Researcher: The target is riboflavin kinase from Thermoprotei.

Target sequence: MMLRVEATVVSGIGDGRKYVSLPVYTDILSRILGSKPYYGTLNVVLSSLSVDELMSICTPGIVNDIVLGDVSYGGFYYWYSKILERRNGISEDVIVVRPFRSKNPKNVVEVISDKCLREYLGLVDGDVITIEFKC

Starting minibinder sequence: DDGLTEEERKARFLRLKEEAYQFILKQIAESSASEADKAKLRRQAKRSFGKFTPKHQELNILVAVRYFLREIKKLE

In silico complex, binder last:
Amino acid sequence: MMLRVEATVVSGIGDGRKYVSLPVYTDILSRILGSKPYYGTLNVVLSSLSVDELMSICTPGIVNDIVLGDVSYGGFYYWYSKILERRNGISEDVIVVRPFRSKNPKNVVEVISDKCLREYLGLVDGDVITIEFKC
Amino acid sequence: DDGLTEEERKARFLRLKEEAYQFILKQIAESSASEADKAKLRRQAKRSFGKFTPKHQELNILVAVRYFLREIKKLE
């Protein structure tokens, strides 16, 4: 099943570059994505639903918390997805994530790719994209 | 994996976790790290592997192994 949701590009609260570049997360995300992730995330506001509503419709994958070296690394929910960019006609395979400990608003998710999505898709804050979730 | 019952998956996970833990203990013991550093690494490994439950994925075990191998190498 596929679910299409419009989303607006925003600047998030967290530092996606710092997060994705930690070797623990790079290892995890590389396995899920199938390639080395770009060190950064694209934050988007889902226009029509919250993350809780998304999870009720589209069951996420789960990466649980892990403790390594006296540090607790937070887990996250994830979805295999595509960005559908209408202006360019480009379709890009991505991973959408919602960290368990996210401080973003309840309708914000982060998008992870092996490319810098802002550069690759020519996106700036306020741009609207379509995300197709694989459920 | 798809052919396993829930109890078989749980048992496999716990077996792989224990094997990974013992492997890391062996690598610590065989390393050239100081005795103080070895003691710290053993404590951290006991805690990390001890917190795994069958709710975790086998990927999490692999990630932990790679983490400890990197930490051992830093101390040699």

Modeller: Every structure and binding outcome discussed here is computed rather than measured.

Researcher: The binder's Leu59, in helix 3, rests against the target's Ile28 and Arg31. Would skipping p.Leu59Phe mean missing a better binder?

Modeller: Yes, it is predicted to bind better. Phe59 keeps both contacts and reaches target Ile32, so the larger ring probably covers this helical patch more fully. This variant becomes the template, the best design so far, on which the next step builds.

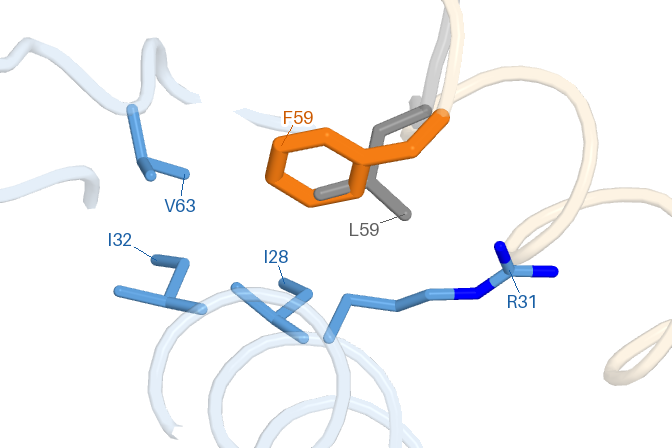
The p.Leu59Phe replacement, with the old side chain gray, the new one orange, and target Ile28, Arg31, Ile32 and Val63 blue. Each close-up shows one of several predicted models, with close polar atoms joined by dashes; the text goes by what most predictions agree on, which may be fewer bonds.

Researcher: Binder Ser48, in helix 2, hydrogen-bonds to the target's Val67 backbone and touches its Leu68. Could p.Ser48Ile give a tighter hold?

Modeller: No, the predicted hold is far looser, so serine stays. No reliable bound arrangement emerges. A bulky, branched side chain may not fit so close to the target strand.

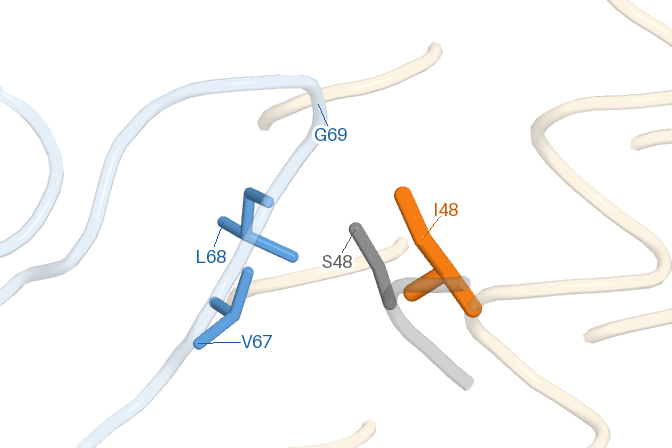
The p.Ser48Ile replacement beside target Val67, Leu68 and Gly69.

Researcher: Binder Arg47, also in helix 2, touches target Val67 and forms a salt bridge with target Asp70. Will p.Arg47Met engage the target more strongly?

Modeller: No, about as strongly in the prediction, and the template stands. Methionine loses the bridge and only grazes Val67, suggesting that this charge pair adds little.

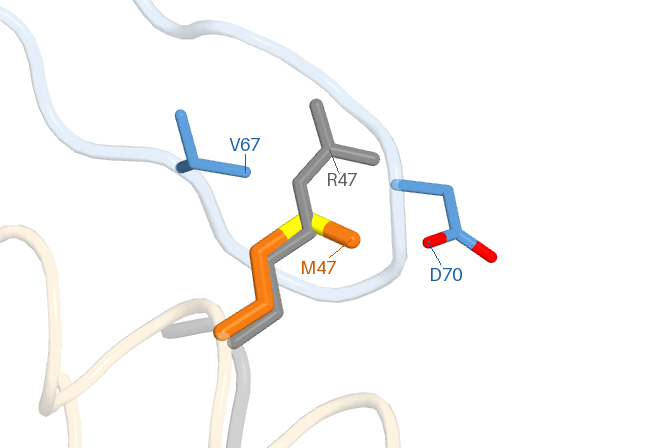
The p.Arg47Met replacement beside target Val67 and Asp70.

Researcher: How does p.Arg47Leu, replacing that same partner of target Val67 and Asp70, change affinity?

Modeller: Predicted affinity is essentially unchanged, so arginine stays. Leucine lies against Val67 with no salt bridge, which again looks dispensable.

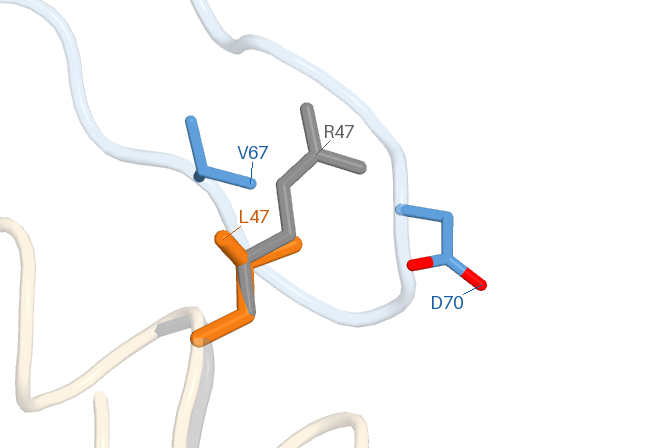
The p.Arg47Leu replacement beside target Val67 and Asp70.

Researcher: Binder Arg70, in helix 3, makes a salt bridge with target Asp27. Is binding up, down or flat with p.Arg70Glu?

Modeller: Flat, as modelled, and the template stands. Glutamate finds no lasting target contact. It may escape repulsion from Asp27 by facing the solvent.

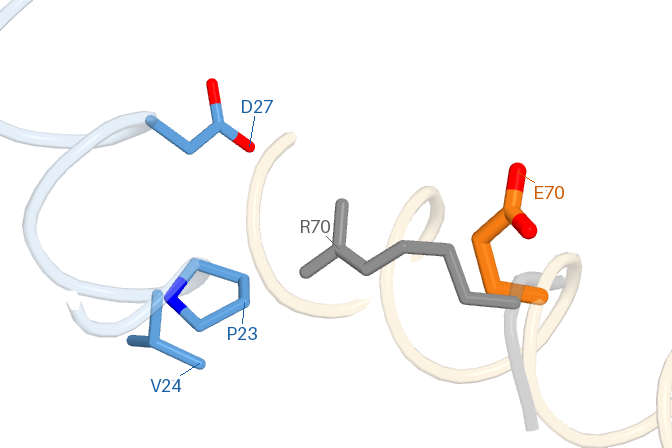
The p.Arg70Glu replacement near target Pro23, Val24 and Asp27.

Researcher: Binder Leu62, in helix 3, only brushes target Arg31. Relative to the template, is p.Leu62Asp tighter or looser?

Modeller: Tighter by prediction, so it joins the template. Aspartate forms a salt bridge with Arg31, probably turning an underused hydrophobic position into a useful charge pair.

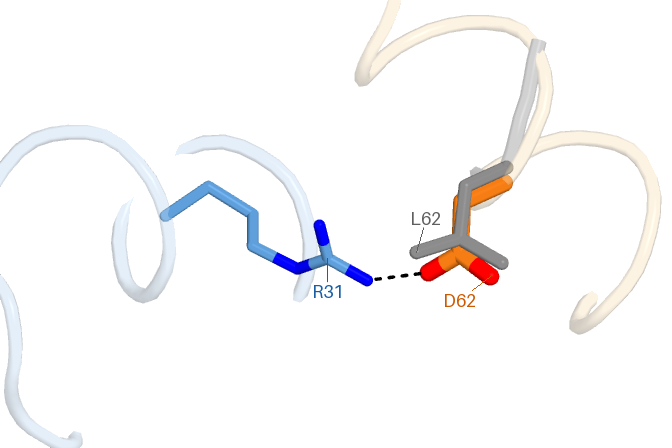
The p.Leu62Asp replacement beside target Arg31.

Researcher: Binder Arg70 still pairs with target Asp27. Would dropping p.Arg70Phe from the panel mean missing a better binder?

Modeller: No, drop it; predicted binding declines. Phenylalanine makes no stable target contact. Glutamate loses the same bridge without penalty, so the contacts don't explain this decline.

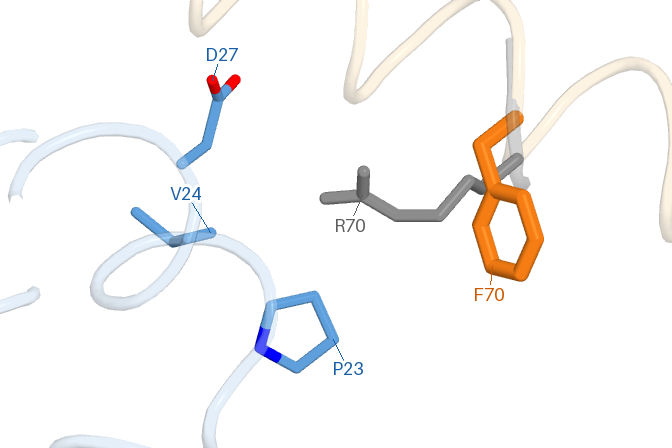
The p.Arg70Phe replacement near target Pro23, Val24 and Asp27.

Researcher: In this template, binder Ser48 hydrogen-bonds to the target backbone at Val67 and Gly69 and touches Leu68 between them. Could p.Ser48Ala tighten the hold?

Modeller: No, the computed hold stays similar, and serine remains. Alanine only skims Val67 and Leu68, while binder Gln57 gains a hydrogen bond to the target's Ile62 backbone. Given the isoleucine result, small size seems more important here than the hydroxyl.

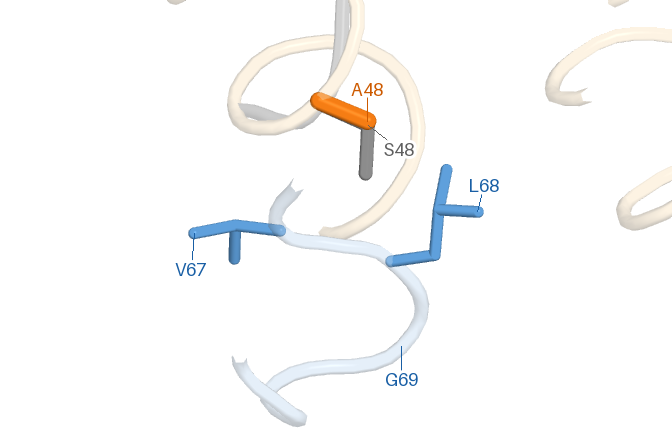
The p.Ser48Ala replacement beside target Val67, Leu68 and Gly69.

Researcher: Binder Phe59 covers target Ile28, Arg31 and Ile32. Will p.Phe59Ala let the binder engage more strongly?

Modeller: No, it is expected to engage less strongly, so phenylalanine stays. Alanine reaches only Arg31, and binder Val63 loses contact with target Asp27. Together with the leucine comparison, this suggests that the patch rewards a large hydrophobic surface.

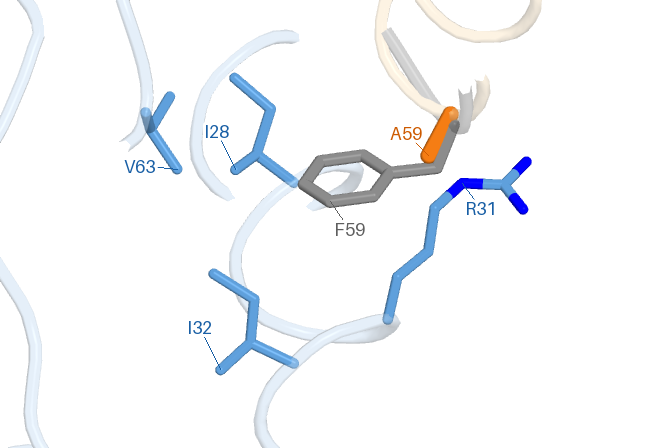
The p.Phe59Ala replacement with target Ile28, Arg31, Ile32 and Val63.

Researcher: Binder Tyr67, in helix 3, lies against target Leu68 and Gly69. How does p.Tyr67Leu change affinity?

Modeller: It lowers predicted affinity sharply, and the template stands. The variant has no dependable placement on the target, so its contacts are unknown. Perhaps leucine cannot mimic a flat ring lying over the backbone at glycine.

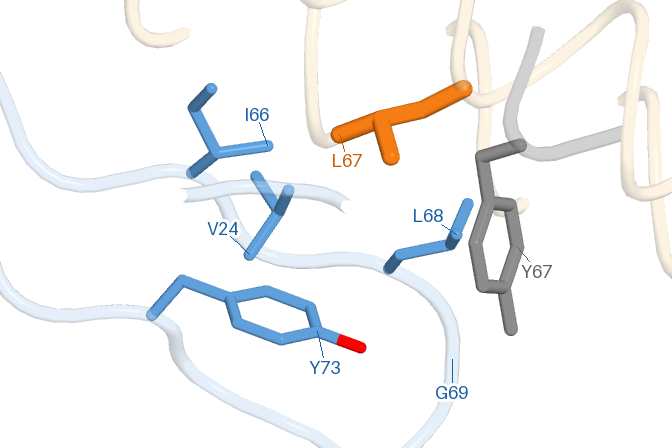
The p.Tyr67Leu replacement with target Val24, Ile66, Leu68, Gly69 and Tyr73.

Researcher: For that same tyrosine over target Leu68 and Gly69, does p.Tyr67Phe send binding up or down, or leave it flat?

Modeller: Up, in the prediction, and the template takes it. Phenylalanine keeps both contacts. Binder Gln44 gains packing against target Asp70, while binder Ser48 loses its hydrogen bond to Gly69. The ring appears to be the useful part, and the hydroxyl may be costly to shield from water.

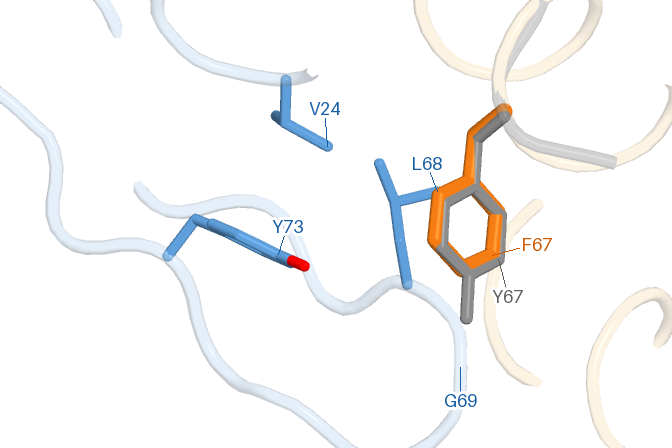
The p.Tyr67Phe replacement with target Val24, Leu68, Gly69 and Tyr73.

Researcher: Binder Asn60, in helix 3, touches target Ile66. Is p.Asn60Met a tighter or looser binder than the template?

Modeller: Tighter, as computed, and it is carried forward. Methionine contacts the target's Ile28, Val63 and Ile66, and binder Phe67 now reaches target Val24. A flexible nonpolar chain probably suits this greasy cluster better than a polar amide.

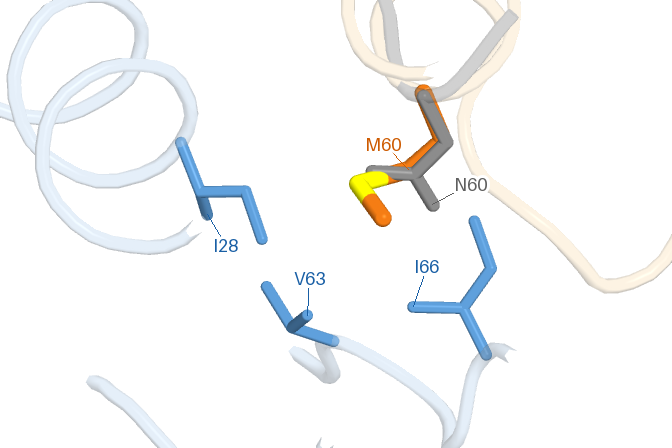
The p.Asn60Met replacement among target Ile28, Val63 and Ile66.

Researcher: Binder Phe67 now meets target Val24, Leu68 and Gly69. Would leaving out p.Phe67Trp mean missing a better binder?

Modeller: No, it is predicted to bind about the same, so phenylalanine stays. Tryptophan keeps Leu68 and Gly69 but loses Val24. Among other shifts, binder Asp62 and Val63 settle against target Arg31, and binder Arg70 loses its salt bridge. The gains and losses may cancel.

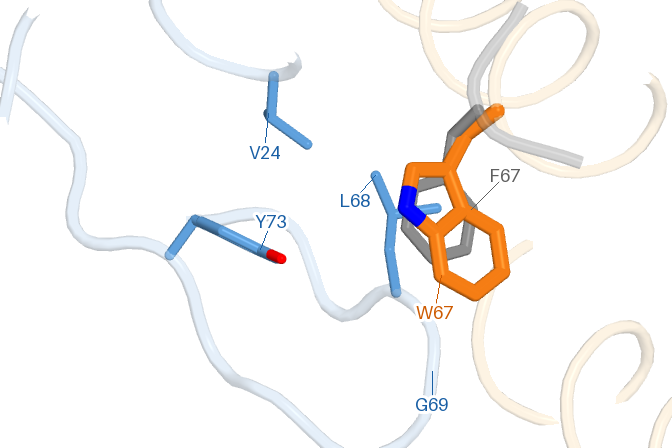
The p.Phe67Trp replacement with target Val24, Leu68, Gly69 and Tyr73.

Researcher: The template's Arg70 retains its bridge to target Asp27. Could p.Arg70Asp give a tighter hold?

Modeller: No, the modelled hold stays similar, and arginine remains. The new aspartate has no persistent target contact. Target Arg31 loses its bridge to binder Asp62, gains contact with binder Val63 and sits near the like-charged binder Arg66. As with glutamate, the bridge from position 70 seems optional.

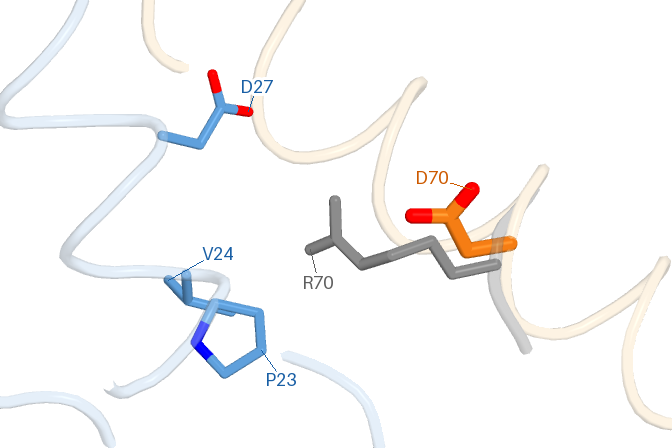
The p.Arg70Asp replacement near target Pro23, Val24 and Asp27.

Researcher: Binder Met60 sits among target Ile28, Val63 and Ile66. Will p.Met60Leu engage the target more strongly?

Modeller: No, about as strongly by prediction, so this step leaves the template alone. Leucine keeps target Ile28 and Val63 but loses Ile66. Hydrophobic character probably matters more here than exact shape.

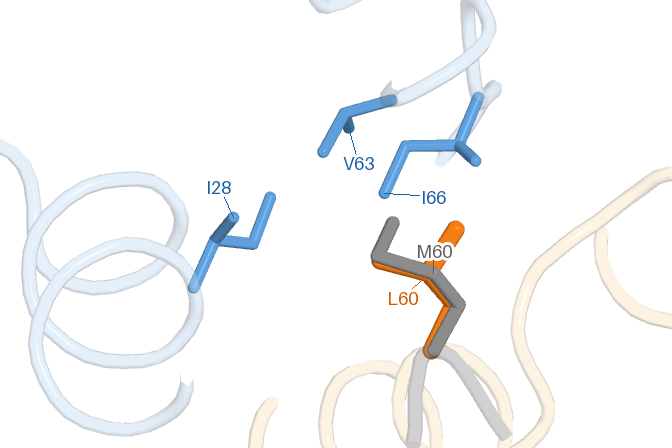
The p.Met60Leu replacement among target Ile28, Val63 and Ile66.

Researcher: The binder's own Val63, in helix 3, nestles against target Asp27 and Ile28. What does p.Val63Gly do to affinity?

Modeller: Predicted affinity falls steeply, so valine stays. No trustworthy bound structure emerges. Glycine removes the packing side chain and tends to destabilize helices, and either effect could be responsible.

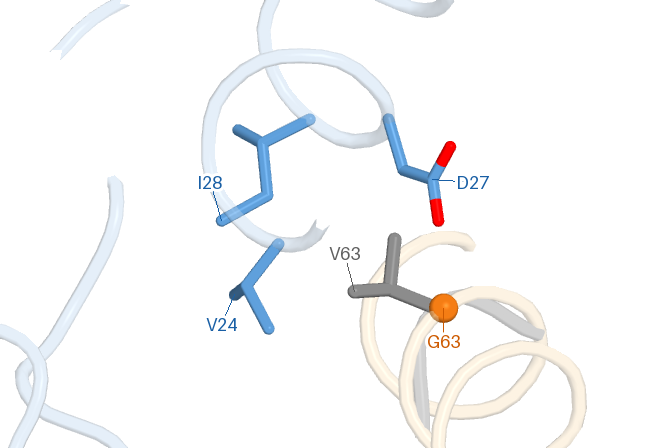
The p.Val63Gly variant laid onto the template's pose, with target Val24, Asp27 and Ile28.

Researcher: Binder Phe52, in the loop between helices 2 and 3, leans on target Ile66. Up, down or flat for p.Phe52Leu?

Modeller: Predicted binding goes up, and leucine enters the template. It still touches Ile66, while binder Phe67 loses target Val24. The smaller side chain may fit more comfortably, but the contacts don't explain the gain.

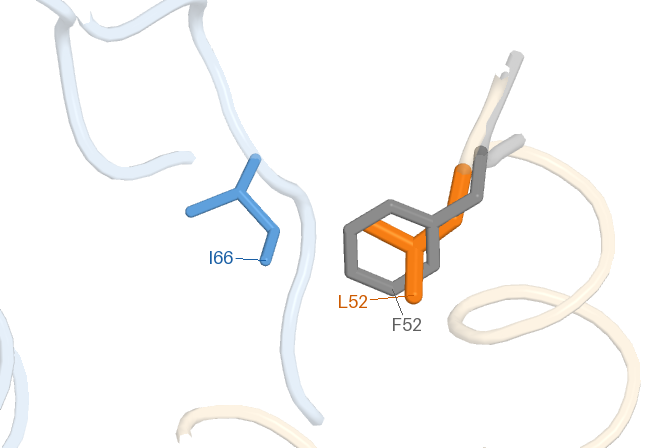
The p.Phe52Leu replacement beside target Ile66.

Researcher: Which design ranks best overall?

Modeller: The one combining p.Phe52Leu, p.Leu59Phe, p.Asn60Met, p.Leu62Asp and p.Tyr67Phe. It is predicted to bind far better than the starting design, with a confidently modelled interface.

Its sequence is: DDGLTEEERKARFLRLKEEAYQFILKQIAESSASEADKAKLRRQAKRSFGKLTPKHQEFMIDVAVRFFLREIKKLE

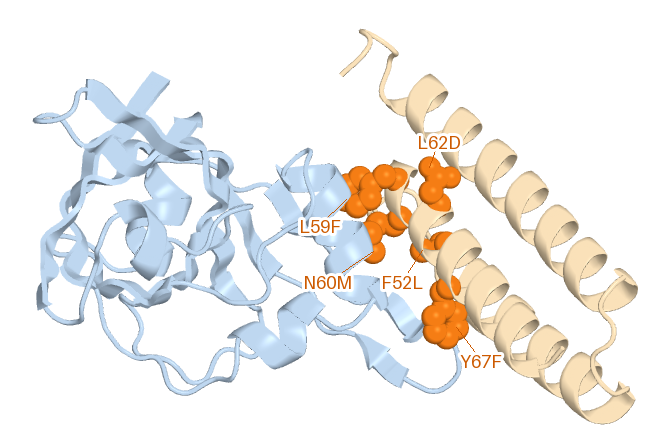
The whole final complex, with the target pale blue, the binder pale orange and side chains that differ from the start as orange spheres.

Researcher: What does this target want from a binder?

Modeller: The predictions favor a mostly hydrophobic face on binder helix 3. That means a large ring at 59 against target Ile28, Arg31 and Ile32, and methionine or leucine at 60 against target Ile28 and Val63. They favor keeping valine at binder position 63, and an aromatic ring at 67 over target Leu68 and Gly69, where phenylalanine beats tyrosine and tryptophan does about as well as phenylalanine.

Around that core, they favor aspartate at binder position 62 opposite target Arg31, leucine at 52 against target Ile66, and a small residue, serine or alanine, at 48 beside the target strand. The salt bridges from binder positions 47 and 70 appear dispensable.

The predictions weigh most heavily against isoleucine at 48, glycine at 63 and leucine at 67 in the binder, and they also disfavor alanine at 59 and phenylalanine at 70.